The target is the RabBD domain of the zebrafish Rab effector MyRIP: KLDLSGLSNNEAEHVLRVVQRDMQLRKKEEERLSEMKQELEEEGSRCLLLSKQQKFNEHCCIRCCSPFTFLLNPKRQCLDCHYNICKSCCSYSQSERGYICAACQKSRHLRTQSLEWFYNN

The starting design is a 68-residue minibinder: MSETERERIERERKRKALEGIISYLKRARLSAIMILAAGYDAFPDEFEQDIEELAEVIEMIERKLAEL

A model of the two together, with the target as the first chain:
Amino acid sequence: KLDLSGLSNNEAEHVLRVVQRDMQLRKKEEERLSEMKQELEEEGSRCLLLSKQQKFNEHCCIRCCSPFTFLLNPKRQCLDCHYNICKSCCSYSQSERGYICAACQKSRHLRTQSLEWFYNN
Amino acid sequence: MSETERERIERERKRKALEGIISYLKRARLSAIMILAAGYDAFPDEFEQDIEELAEVIEMIERKLAEL
Repeated sequence: KLDLSGLSNNEAEHVLRVVQRDMQLRKKEEERLSEMKQELEEEGSRCLLLSKQQKFNEHCCIRCCSPFTFLLNPKRQCLDCHYNICKSCCSYSQSERGYICAACQKSRHLRTQSLEWFYNN
Repeated sequence: MSETERERIERERKRKALEGIISYLKRARLSAIMILAAGYDAFPDEFEQDIEELAEVIEMIERKLAEL
């Protein structure tokens, strides 16, 4: 698609090498983001099915399905999705003073890393 | 059409081709800069290298344009 007329053979090769490297880098990043998005969609489908089970999330973590226990695995509520989650499936956000589950952390990260809108416009 | 007129048309075609390459490369470089500015942390060194290599090629082509 690039018209390289006006460049010597060495100059054209240099342009093509840089363009190919740029394209490979962007493809690598697109694949990373696509895999992350697919993982979130699969997690969302599981979460939806589990949320329809009577009282499942009252007793078990929505993310890893481990049962809550009084001392060893207490439940916490995610600030973003509001499901009950165990301590191993969340992190505390000091700025928001609450817990955010692993899936919602990925979702926040994906939004931050997905800048395709900027350079396509 | 005279031979001089053909040479002028060919030079203008080459100018437009080189300008198209520069436009593409500058957009790609700006995109990488904006990715890093947003706090990108997966392969930041590779995007930094991409920015530098794109700049080198852009400068080369700008010199070729000045020779037309």

The binder's two helices lie against a target helix that mixes hydrophobic side chains (Val15, Val18, Val19, Leu25) with charged ones (Glu11, Arg21, Asp22, Arg26, Lys28, Glu29, Arg32). The target's N-terminal leucines form one flank of the site, and its Leu115, Phe118 and Tyr119 form the other. All structures and binding changes here are computed predictions, not measurements. Each candidate mutates the baseline, meaning the best binder so far.

## Candidate 1

According to the structural model, tyrosines in place of Lys14 and Ala38, with asparagine in place of Tyr40, leave binding essentially unaffected. All three positions were marginal at the interface. Tyr14 now rests on target Gly6, Tyr38 meets target Thr112 and Glu116, and Asn40 hydrogen-bonds to target Glu29. Binder Leu18 loses target Leu7, perhaps offsetting this, and the baseline stands.

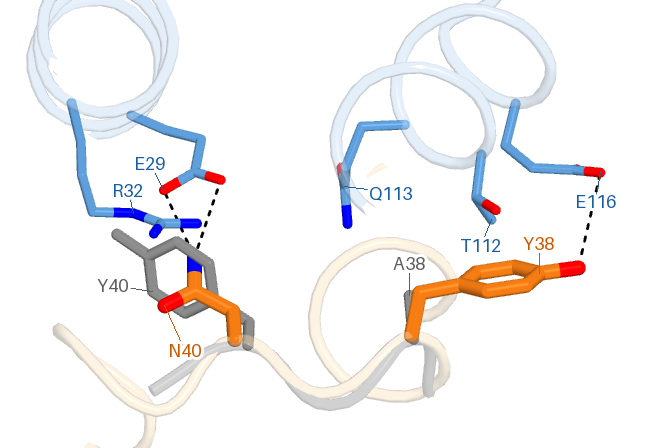
Tyrosine in place of Ala38 and asparagine in place of Tyr40 near target Glu29 and Glu116, binders superposed, with old side chains gray, new ones orange and target residues blue. Throughout, dashed lines are the polar contacts of just the one model drawn; only those that persist from model to model count as bonds in the text.

## Candidate 2

For serine in place of Tyr40 and arginine in place of Lys64, predicted binding stays put. In the binder's loop, Ser40 hydrogen-bonds to target Arg32, which tyrosine only grazed. Arg64 keeps lysine's salt bridge to target Glu11. Neither mutation is adopted here.

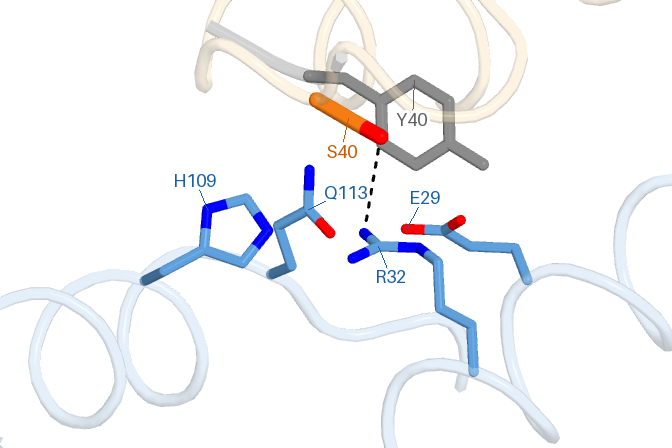
Serine in place of Tyr40 near target Arg32 and Gln113, binders superposed.

## Candidate 3

With tryptophan in place of Ile21, tyrosine in place of Ala28 and leucine in place of Phe47, modelled binding holds steady. Trp21 reaches beyond target Leu4 to Lys1 and Val15, and Tyr28 leans on target Arg26. The smaller Leu47, however, largely gives up target Leu25 and Glu29. Gains and losses may cancel, and the baseline is unchanged.

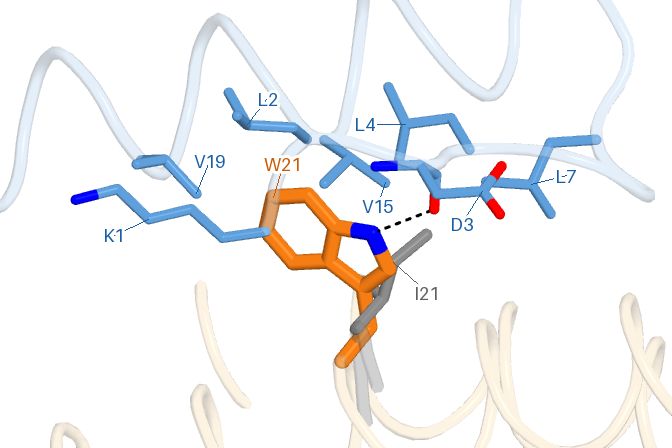
Tryptophan in place of Ile21 among target Lys1, Asp3, Leu4 and Val15.

## Candidate 4

Histidine in place of Ile35, with serine in place of Tyr40, is predicted to be neutral. On the first helix, His35 trades target Leu115 for Glu29, Gln113 and Phe118, hydrogen-bonding to the glutamate. Ser40 again finds target Arg32, but binder Gln49 loses target Arg21. The start remains the baseline.

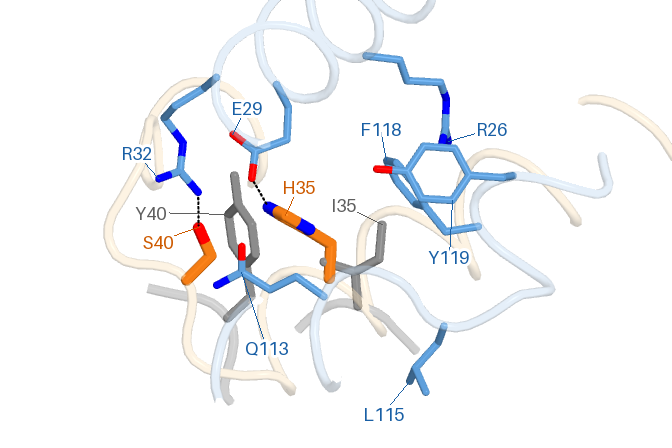
Histidine in place of Ile35 and serine in place of Tyr40 beside target Glu29 and Arg32.

## Candidate 5

Lysine in place of Ile35, serine in place of Tyr40 and arginine in place of Lys64 put predicted binding slightly above the baseline. Lys35 keeps isoleucine's contact with target Leu115, while adding a salt bridge to target Glu29 and a hydrogen bond to the target's Gln113 backbone. Only this lysine distinguishes the design from candidate 2, so its long aliphatic stem and charged tip probably supply the gain. All three mutations carry forward.

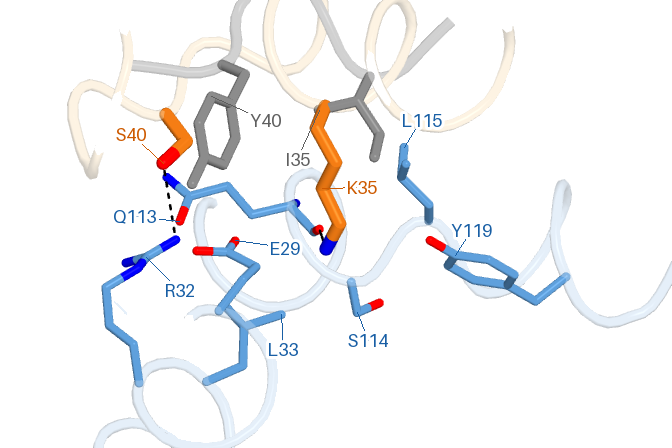
Lysine in place of Ile35 and serine in place of Tyr40 with target Glu29, Arg32, Gln113 and Leu115.

## Candidate 6

According to the model, isoleucine in place of Lys35, glutamate in place of Gln49 and aspartate in place of Met60 decrease binding. The salt bridge to target Glu29 disappears, and Asp60 lacks methionine's packing against target Glu11. A new bridge from Glu49 to target Arg21 apparently cannot compensate, and the set is dropped.

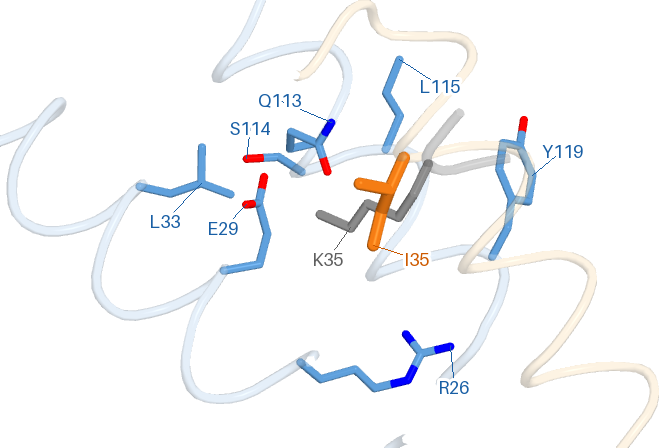
Isoleucine in place of Lys35 near target Glu29 and Leu115.

## Candidate 7

For leucine in place of Ala17, isoleucine in place of Lys35 and asparagine in place of Glu53, computed binding goes down. Leu17 simply touches target Asp3, as alanine did. The other two remove salt bridges to target Glu29 and Arg21, either of which could matter. The baseline stays.

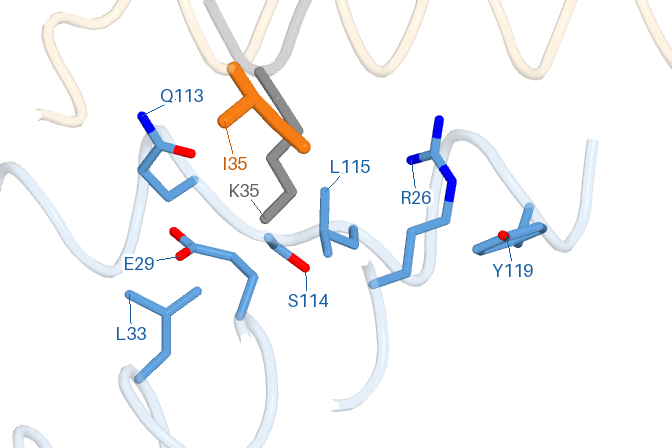
Isoleucine in place of Lys35 beside target Glu29, Gln113 and Leu115.

## Candidate 8

With leucine in place of Lys35, glutamine in place of Ser40 and asparagine in place of Ala42, predicted binding weakens. Leu35 retains target Leu115 but cannot pair with Glu29, and both loop positions loosen their hold on target Arg32. Hydrophobic contact alone seems a poor substitute for lysine, though the loop may share the blame. Nothing is kept.

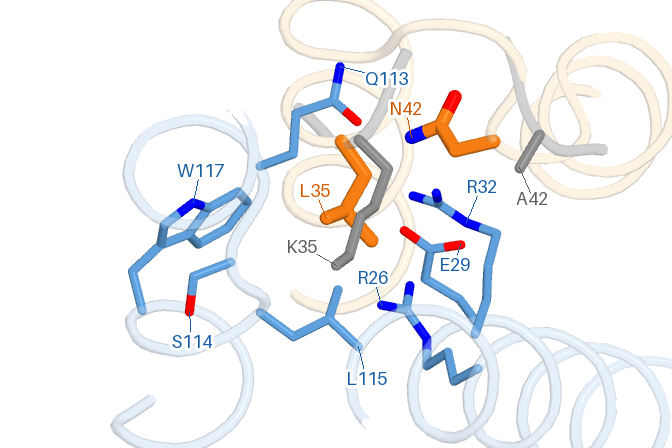
Leucine in place of Lys35 and asparagine in place of Ala42 near target Glu29, Arg32 and Leu115.

## Candidate 9

Threonine in place of Ser40, with aspartate in place of Gln49, is expected to be neutral for binding. Threonine also offers a hydroxyl and preserves the hydrogen bond to target Arg32. Gln49 only brushed target Arg21 in this baseline, so Asp49 probably loses little by disengaging. Neither is retained.

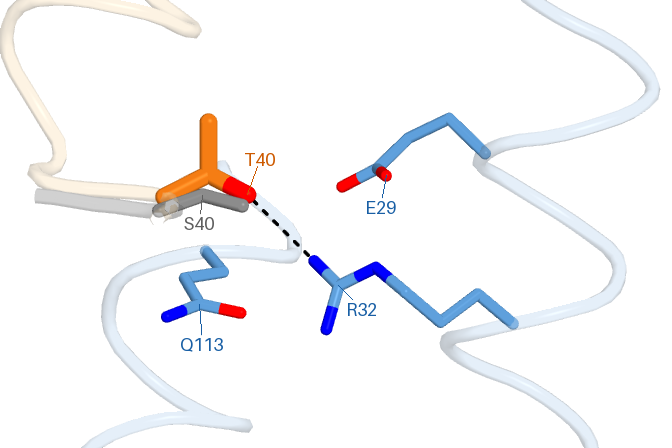
Threonine in place of Ser40 with target Glu29, Arg32 and Gln113.

## Candidate 10

Glutamate in place of Lys35 and tyrosines in place of Ser40 and Phe43 put modelled binding below the baseline. Glu35 brings negative charge close to target Glu29 and Glu116, plausibly turning attraction into repulsion. Tyr40 bonds to target Arg32 through backbone, and Tyr43 loses phenylalanine's contact with target Glu29. All three are discarded.

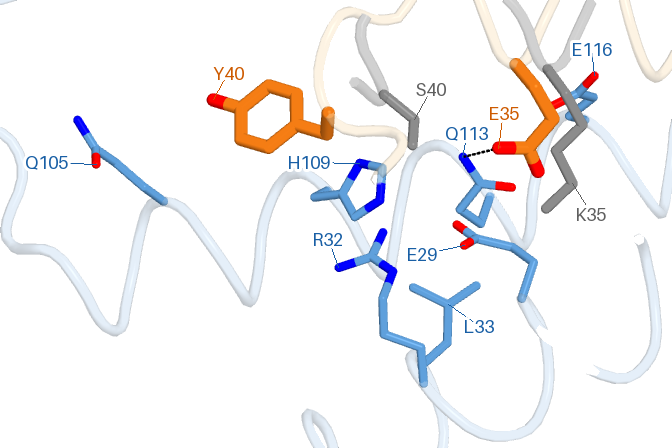
Glutamate in place of Lys35 and tyrosine in place of Ser40 near target Glu29, Arg32 and Glu116.

## Candidate 11

According to the model, threonine in place of Ile21, histidine in place of Lys35 and serine in place of Asp50 leave binding about the same. His35 hydrogen-bonds to target Glu29, Gln113 and Glu116, which may make up for lysine's salt bridge. Thr21 shifts its packing to target Leu2. Ser50 relieves a like-charge contact with target Asp22 but forfeits a bridge to target Arg26. The baseline holds.

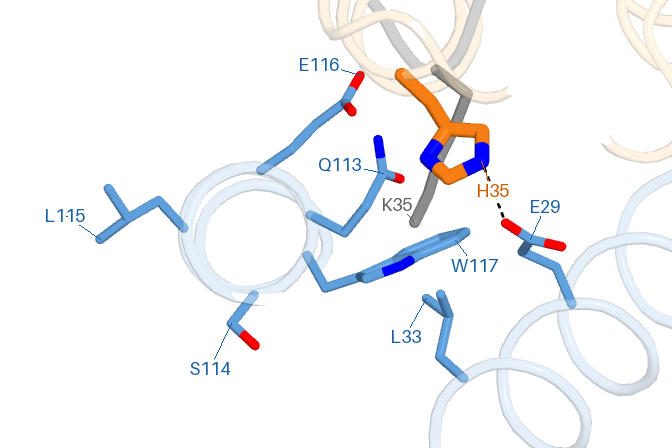
Histidine in place of Lys35 among target Glu29, Gln113, Glu116 and Trp117.

## Candidate 12

For valine in place of Ile21, arginine in place of Glu46 and methionine in place of Leu54, predicted binding falls. Val21 still meets target Leu4, so the second helix is the likelier culprit. There, Arg46 replaces a salt bridge to target Lys28 with a like-charge encounter, and Met54 loses most of leucine's packing against target Val18. None carries forward.

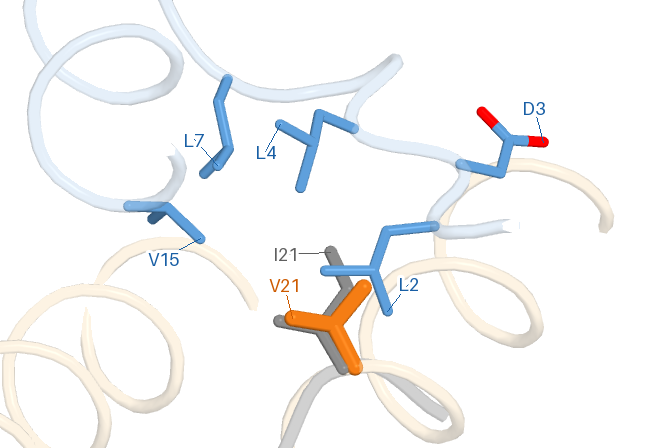
Valine in place of Ile21 near target Leu2, Asp3 and Leu4.

## Candidate 13

With isoleucine in place of Ser31 and lysine in place of Arg64, computed binding improves. Ile31 gives up serine's hydrogen bonds to target Arg26 and Tyr119 and lies against that arginine, whose long side chain offers nonpolar surface. Lys64 maintains the bridge to target Glu11 and adds packing there. Ile31 seems the likelier cause, although it is not tested alone. This becomes the baseline.

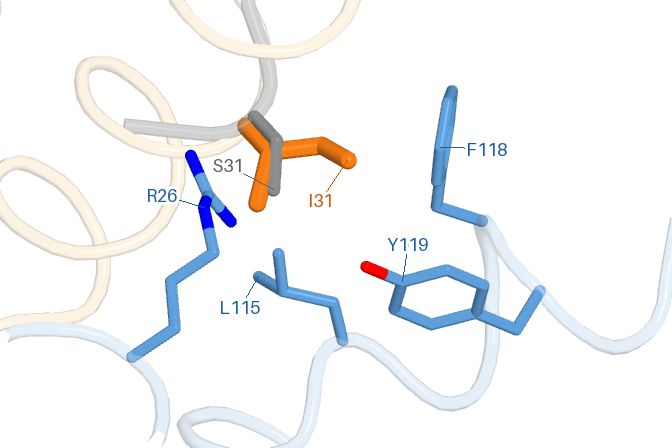
Isoleucine in place of Ser31 with target Arg26, Phe118 and Tyr119.

## Candidate 14

Leucine in place of Met34, aspartate in place of Glu53 and arginine in place of Lys64 are together predicted to be slightly beneficial. Leu34 covers the same target Leu115, Trp117 and Phe118, while Asp53 and Arg64 preserve the bridges to target Arg21 and Glu11. Binder Ile61 regains target Val15, but the contacts do not clearly explain the gain. All three are kept.

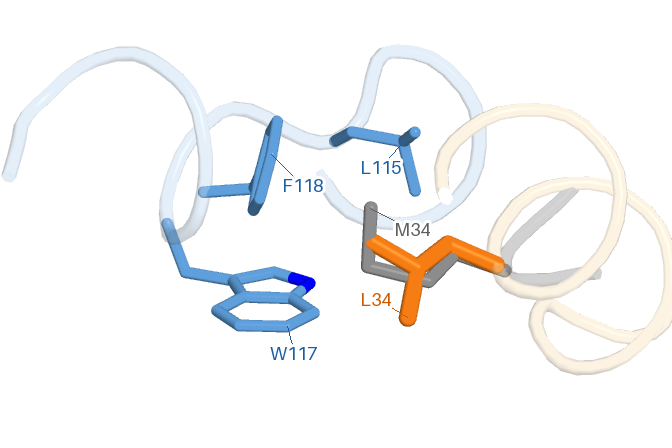
Leucine in place of Met34 against target Leu115, Trp117 and Phe118.

## What the target wants

Candidate 14 is the best overall, predicted to bind far better than the start: MSETERERIERERKRKALEGIISYLKRARLIAILKLAAGSDAFPDEFEQDIEDLAEVIEMIERRLAEL

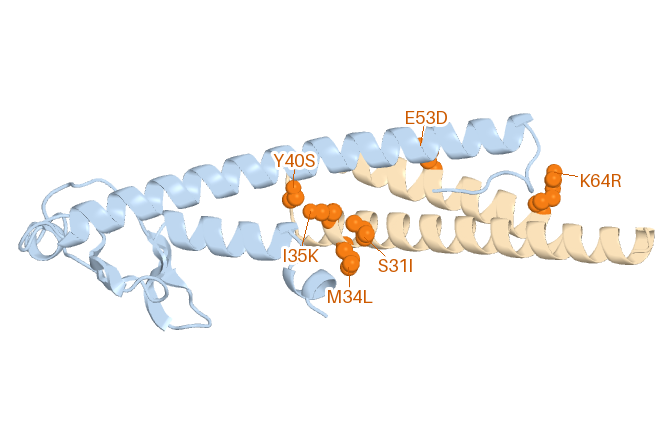
The final complex, with the target pale blue, the binder pale orange and side chains that differ from the start as orange spheres.

On the binder's first helix, the predictions favor hydrophobic side chains at 31 and 34, against target Arg26 and the Leu115, Trp117 and Phe118 patch. At 35 they favor lysine, which reaches both target Glu29 and Leu115. Histidine may be tolerated, but every candidate replacing that lysine with an aliphatic or acidic residue fares worse, always alongside other mutations. Binder Leu18, Ile21 and Tyr24 cover the target's N-terminal leucines, and serine or threonine at loop position 40 suits target Arg32 without a clear benefit of its own.

On the second helix, the predictions favor keeping Phe47, Leu54 and Val57 against the target's hydrophobic stripe, acids at 46 and 53 opposite target Lys28 and Arg21, and either lysine or arginine at 64 opposite target Glu11. They argue against placing like charges beside target Lys28 or Glu29, and give no clear reward for simply adding aromatic bulk.